# Nanobody substitutions at the interface with an agglutinin C-terminal domain-containing protein

The target was an agglutinin C-terminal domain-containing protein.

Target sequence: MNHLNFFINNFIKKDKKQRYHFLINGKWPKFANNIKHLDKHLNHHCVRIDNNAFEKFTQIIKHYTIKSGYYYDAYTNGMEISTHCLNNIHNDSLLICPDNNIAFYFHHDNWIWFCQIKP

Starting nanobody sequence: EVQLVESGGGLVQPGGSLRLSCAASGFTRRNVGIGWFRQAPGQEREFVALISLILGEADYSDSARGRFTISRDNAKNTVYLQMNSLKPEDTGVYFCAASALMNSRRAEDYDYWGQGTQVTVSS

Here is the predicted structure of the unmutated complex.
Amino acid sequence: MNHLNFFINNFIKKDKKQRYHFLINGKWPKFANNIKHLDKHLNHHCVRIDNNAFEKFTQIIKHYTIKSGYYYDAYTNGMEISTHCLNNIHNDSLLICPDNNIAFYFHHDNWIWFCQIKP
Amino acid sequence: EVQLVESGGGLVQPGGSLRLSCAASGFTRRNVGIGWFRQAPGQEREFVALISLILGEADYSDSARGRFTISRDNAKNTVYLQMNSLKPEDTGVYFCAASALMNSRRAEDYDYWGQGTQVTVSS
Repeated sequence: MNHLNFFINNFIKKDKKQRYHFLINGKWPKFANNIKHLDKHLNHHCVRIDNNAFEKFTQIIKHYTIKSGYYYDAYTNGMEISTHCLNNIHNDSLLICPDNNIAFYFHHDNWIWFCQIKP
Repeated sequence: EVQLVESGGGLVQPGGSLRLSCAASGFTRRNVGIGWFRQAPGQEREFVALISLILGEADYSDSARGRFTISRDNAKNTVYLQMNSLKPEDTGVYFCAASALMNSRRAEDYDYWGQGTQVTVSS
């Protein structure tokens, strides 16, 4: 399953989608090196959460009863992780929850971008 | 079923204030955003303010920021829009709307709408 296609199709600006599809079809470092720039390319479905961002992230997880997601960072290409074990989320990473129509982008400035579409 | 009822509109002089109320009922866990939109005659609906029901956080249009405050009273299931320093360009029908999205400024993302309340700012 390629959950990065779900992320790009729903949450990346229209004029940037072709570029990101190209990146995910290449070797992993090509996409991974671009995760740190995603905040400039997210569309209107995505909002930045700051000021206690991790606490707010956990409130969203709880509200939607999200059990797991697919994790991406510089060294990880789509490992499914449980929301009970969120201690190893690194900066410049994605957690994609396609069953919930949700994704999170963890930015190096300690922002969390919350991305959501309607079911 | 989700129902939204606005009140508090009226006629006010420039520089005055009004407080709009939106009484909400029938919400489920899928209804997580409440927004205020306004519409002047011959114009499209314009985003004014929103509040996330999950996080309790507000967002504002550029024209509303600094003058308007959105808030909610969880005990009464009511969302308020406090409008200060009103200008003639704030005139229009103000609608409360509900969405399955937490933070959308786009009217097309709102699934339920109230009937609207008229705000007129005139000398």

All structures and effects on binding described here were computed, and none was measured.

## CDR3 at target K118 and CDR2 at the target helix

The substitution D111P in the nanobody's CDR3 (numbered sequentially along the chain) made predicted binding much weaker than in the starting design. D111 had formed a salt bridge with target K118, whereas the variant could not be placed reliably on the target. Proline removes the negative charge and restricts the backbone, and either effect could have contributed.

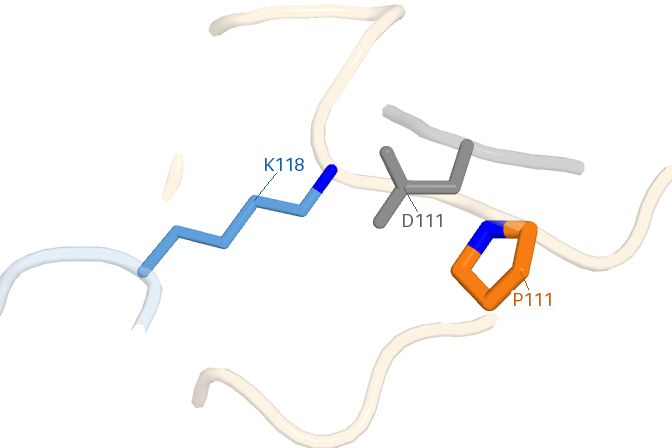
D111P beside target K118, with the old side chain in gray, the new one in orange and the target in blue. Throughout, dashed lines are the polar contacts of just the one model drawn; only those that persist from model to model count as bonds in the text.

A variant combining I54L and L55F in CDR2 with R106Y in CDR3 was predicted to bind worse than the starting design. Binder I54 had rested against H63 and Y64 of a target helix, and L55 against K56, Q59 and I60 of the same helix. Binder R106 had touched and hydrogen-bonded to H44 in a target loop. The variant's binding geometry was uncertain, so the loss could not be assigned to either the reshaped CDR2 side chains or the missing arginine.

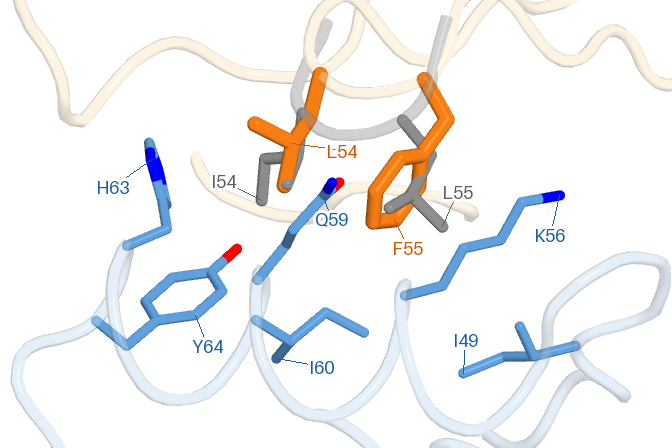
L55F and I54L with target I49, K56, Q59, I60, H63 and Y64.

## CDR3 at the target strands, with the neighboring loops

N103F, made alone in CDR3, strengthened predicted binding. The asparagine had contacted only target V47, while phenylalanine reached both V47 and F114. These nonpolar residues lie in strands of the target, and an aromatic ring probably covered them better than a small polar amide. Nearby, target Y64 exchanged its contact with binder I54 for one with binder M102. N103F was carried forward.

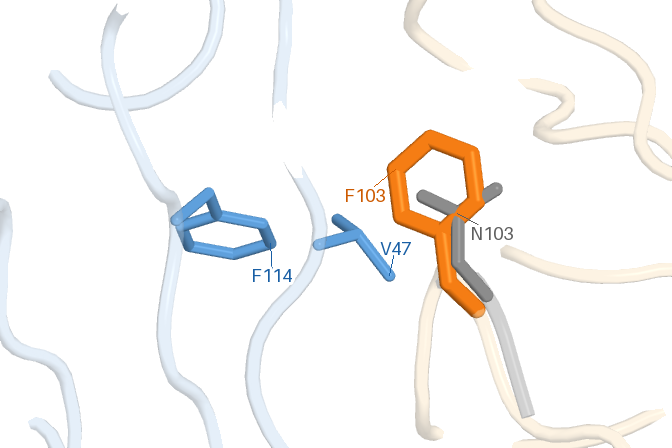
N103F with target V47 and F114.

Predicted binding became much weaker when R29L and R30Y in CDR1 were combined with F103T. Binder R29 had lain against target H63 and made two hydrogen bonds with it, one through its own backbone and one to the histidine's backbone. Binder R30 had only grazed target P119. No dependable model of the new complex emerged. Removing the ring at position 103 and disturbing the bonds to H63 were both plausible causes.

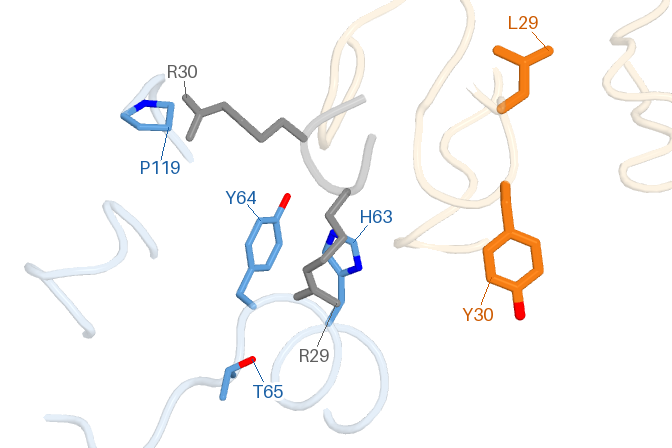
R29L and R30Y, overlaid on the earlier design's pose, with target H63, Y64, T65 and P119.

The variant carrying R30M, M102L and F103L was predicted to bind much worse than the best design so far. Binder M30 made no stable contact. L102 preserved the methionine's contacts with target I60, Y64 and F114, along with its backbone hydrogen bond to Q116, while L103 kept target V47 but lost F114. Elsewhere, binder A100 gained a backbone hydrogen bond to target Y64, binder D109 lost one to target K118, and binder E57 no longer lay against target K56. Poorer coverage of F114 may have contributed, although no substitution was tested separately.

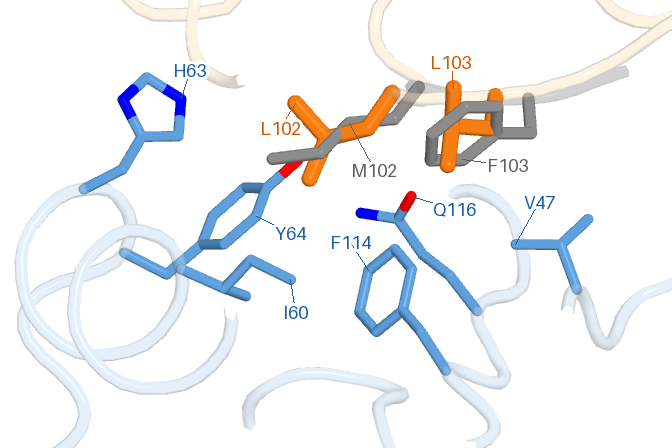
M102L and F103L with target V47, I60, H63, Y64, F114 and Q116.

Together, I54P, D109E and D111E greatly weakened predicted binding. Binder I54 had touched target H63, while D109 and D111 had engaged target K118 through a backbone hydrogen bond and a salt bridge, respectively. The variant's contacts could not be established. Proline may have distorted CDR2, and the glutamates, though still acidic, may have been too long for the arrangement around the lysine.

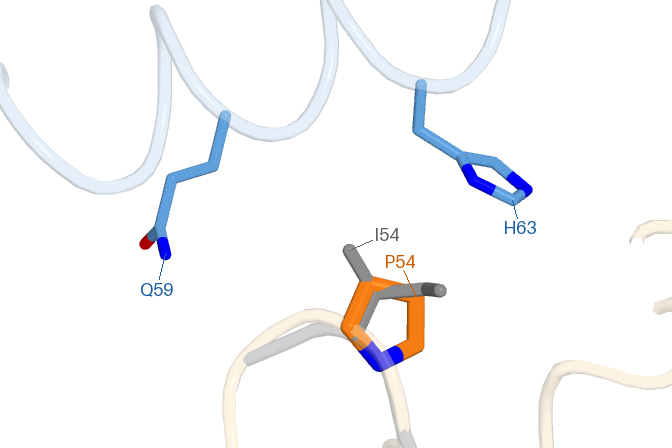
I54P, overlaid on the earlier design's pose, with target Q59 and H63.

With F103K alone, predicted binding was weaker. Lysine still touched target V47 but no longer contacted F114. Binder M102 gained a contact with target H63, and binder L55 lost one with target Q59. As with asparagine, a polar side chain that missed F114 fared worse than phenylalanine, suggesting that this patch favored broad nonpolar coverage. The N103F variant remained the best design so far.

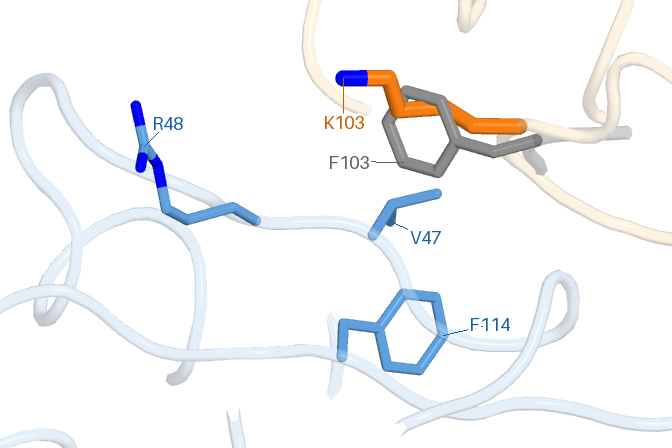
F103K with target V47, R48 and F114.

## The target's C-terminal segment

The combination of R30E, L101T and D109A was predicted to bind much worse. In CDR3, L101 had stretched across target Q116, I117 and K118, and the backbone of D109 had hydrogen-bonded to K118. Binder R30 had been at the fringe, near target P119. The model gave no trustworthy placement for the variant. The shorter, more polar threonine may have covered this segment poorly, but the two charge changes could also have mattered.

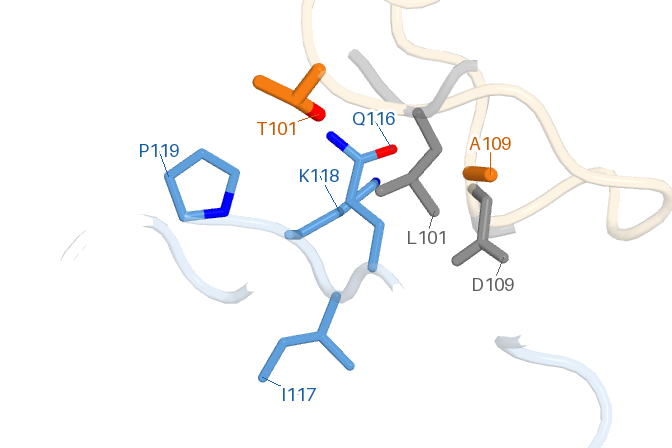
L101T and D109A, overlaid on the earlier design's pose, with target Q116, I117, K118 and P119.

## Around target H63 and Y64

R29K in CDR1, S52N in CDR2 and A100E in CDR3 jointly gave stronger predicted binding. In this model, K29 kept its backbone hydrogen bond to target H63 but lacked the arginine's other contacts with that residue. Binder position 52 had no persistent contact before or after, and E100, like the alanine, only brushed target Y64 and Q116. Contact with Y64 passed from binder M102 back to I54. These contacts did not explain the gain. All three substitutions were carried forward alongside N103F.

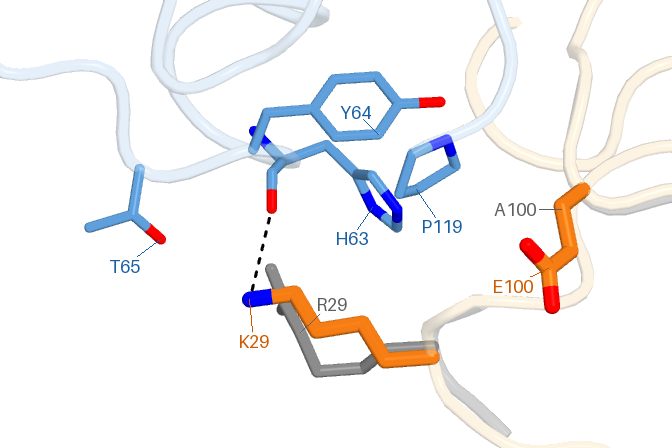
R29K and A100E with target H63, Y64, T65 and P119.

The single substitution I54R left predicted binding much weaker. The CDR2 isoleucine had sat against the rings of target H63 and Y64, and the arginine variant had no well-defined position on the target. This result suggested that a long, charged side chain was a poor substitute for a compact hydrophobic one on this face of the helix.

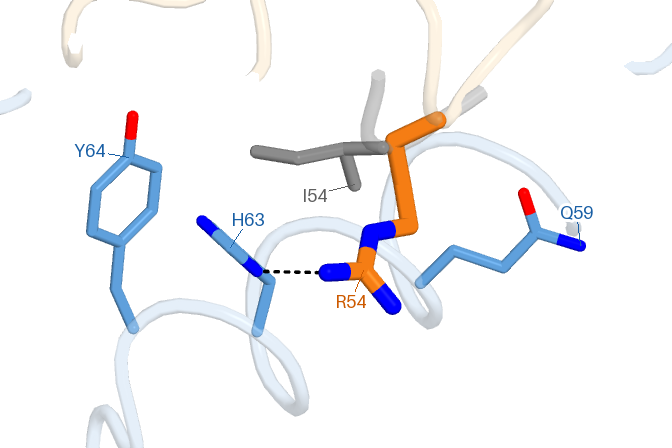
I54R with target Q59, H63 and Y64.

A variant with N31Q and T32T's position changed by V32T in CDR1, plus L55F in CDR2, was predicted to bind better. Binder position 31 made no lasting contact in either form. T32 retained the valine's contact with target H63 and added a hydrogen bond to Y64, consistent with threonine offering a hydroxyl on a side chain of similar shape. F55 covered target K56, Q59 and I60, as leucine had. Binder I54 gained contact with target Q59, while binder E57 and R106 lost their close packing against target K56 and H44 but kept their polar bonds.

The new hydrogen bond and the larger side chain at position 55 were both possible contributors. L55F had also appeared in an earlier variant with weaker predicted binding, so its own effect remained unresolved. All three substitutions were retained.

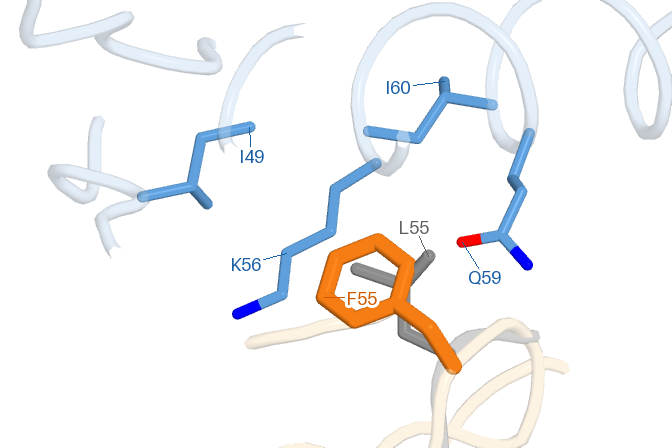
L55F with target I49, K56, Q59 and I60.

## The target strands and the adjoining helix

Introducing F103Y, Y110W and D111E into CDR3 made predicted binding much weaker. Binder F103 had covered target V47 and F114, Y110 had made marginal contact with target K118, and D111 had formed the salt bridge to that lysine. The new complex was too uncertain for its contacts to be read. A hydroxyl at the nonpolar patch, a bulkier ring or a longer acidic side chain could each have been unfavorable.

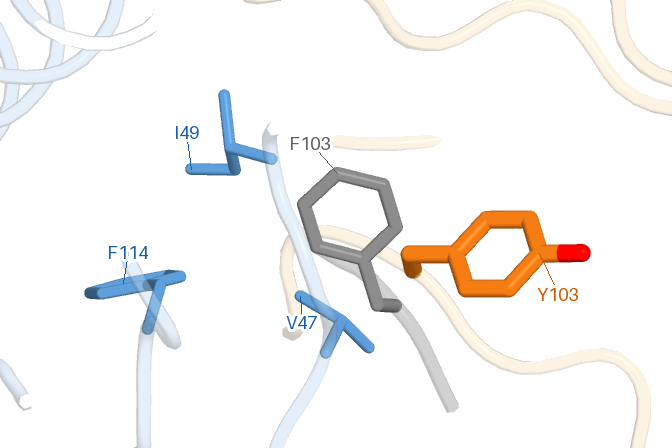
F103Y with target V47, I49 and F114.

The variant with I54L, F55M and F103Y was predicted to bind much worse than the best design so far. Binder L54 added target I60 to its contacts with Q59 and H63, and Y103 added target I49 to V47 and F114. Binder M55 kept target K56 and I60 but lost Q59. Target Y64 gained contact with binder M102 and lost its hydrogen bond to binder T32. That lost bond, or the cost of burying the tyrosine hydroxyl, may have outweighed the added packing. Reaching more target residues was not enough to improve the prediction.

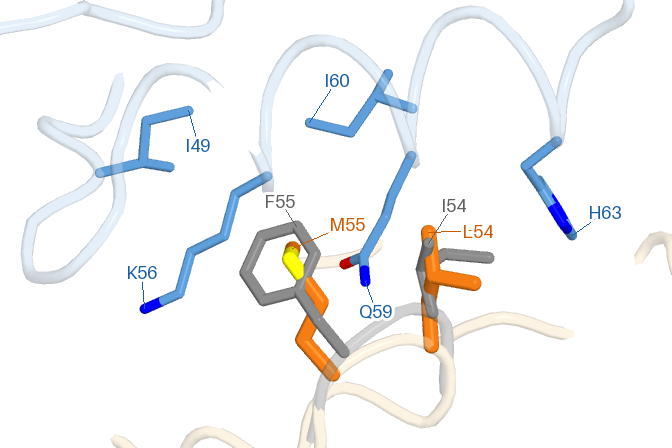
F55M and I54L with target I49, K56, Q59, I60 and H63.

Much weaker predicted binding followed the substitutions T32M, F55G and E100D. Binder T32 had touched target H63 and hydrogen-bonded to Y64, F55 had covered target K56, Q59 and I60, and E100 had only skimmed target Y64, Q116 and P119. The variant could not be positioned with confidence. Methionine lacks the hydroxyl and glycine has no side chain, so a poorer fit along the helix was a reasonable inference.

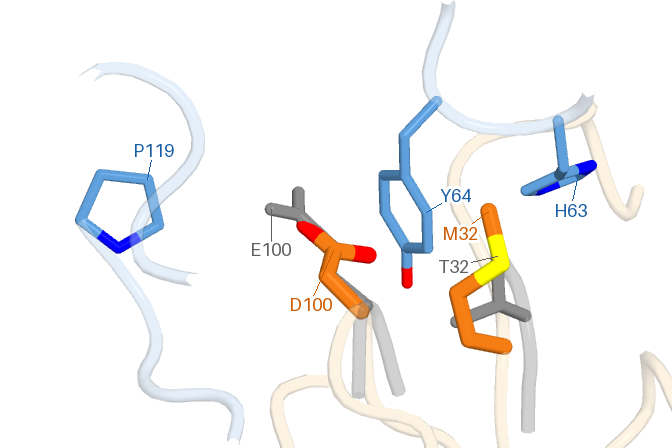
T32M and E100D with target H63, Y64 and P119.

## CDR3 position 107

A107V left predicted binding essentially unchanged. Neither alanine nor valine at this binder position made sustained contact with the target, so the added nonpolar bulk probably had nothing to cover. The substitution was not kept.

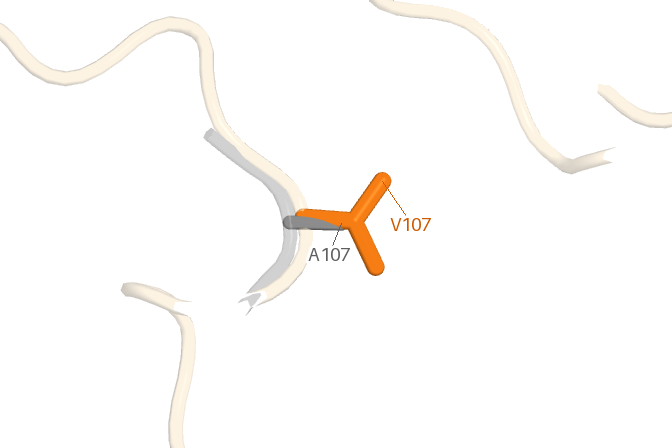
A107V, with no target residue close enough to be drawn.

## The complete interface

The best design overall carried R29K, N31Q, V32T, S52N, L55F, A100E and N103F. It was predicted to bind much better than the starting nanobody, and its interface was modelled with moderate confidence.

Final nanobody sequence: EVQLVESGGGLVQPGGSLRLSCAASGFTKRQTGIGWFRQAPGQEREFVALINLIFGEADYSDSARGRFTISRDNAKNTVYLQMNSLKPEDTGVYFCAASELMFSRRAEDYDYWGQGTQVTVSS

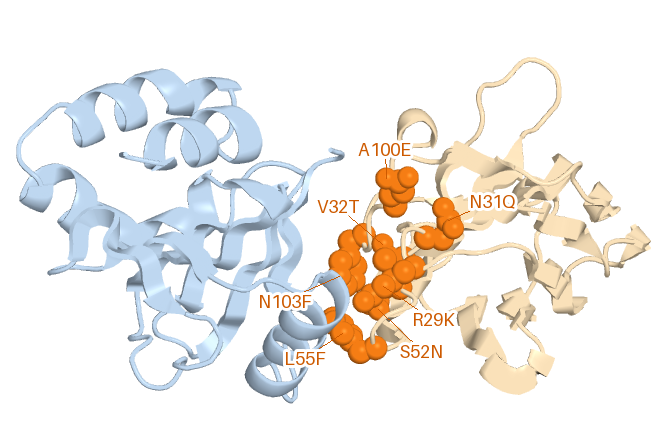
The final complex, with the target in pale blue, the binder in pale orange and the side chains that differ from the start as orange spheres.

On the target's strands, the predictions favored hydrophobic side chains from CDR3. The clearest case was phenylalanine at binder position 103, which spanned target V47 and F114 and outperformed both asparagine and lysine in single substitutions. Beside it, binder L101 covered target Q116 to K118, and M102 contacted target I60 and F114 while its backbone bonded to Q116.

Along the target helix, the favored design placed a compact hydrophobic residue, isoleucine, at binder position 54, a large nonpolar one at 55, and a small hydroxyl-bearing one at 32 that bonded to target Y64. Support for the last two came only from combined substitutions. Polar contacts completed the interface. Binder E57 and D111 formed salt bridges with target K56 and K118, the backbone of binder D109 bonded to K118, and binder R106 bonded to target H44. In the final model, binder K29 made the same kinds of contact with target H63 as the original arginine.

The predictions argued against a positive charge at binder position 54 or 103, and against proline in place of D111. Less directly, they disfavored combinations that put threonine, leucine or tyrosine at 103, shortened L101, placed proline or leucine at 54, removed the ring of F55 or lengthened D111 to glutamate. Overall, they favored close nonpolar coverage of the target's helix and strands, with acidic partners retained for its K56 and K118.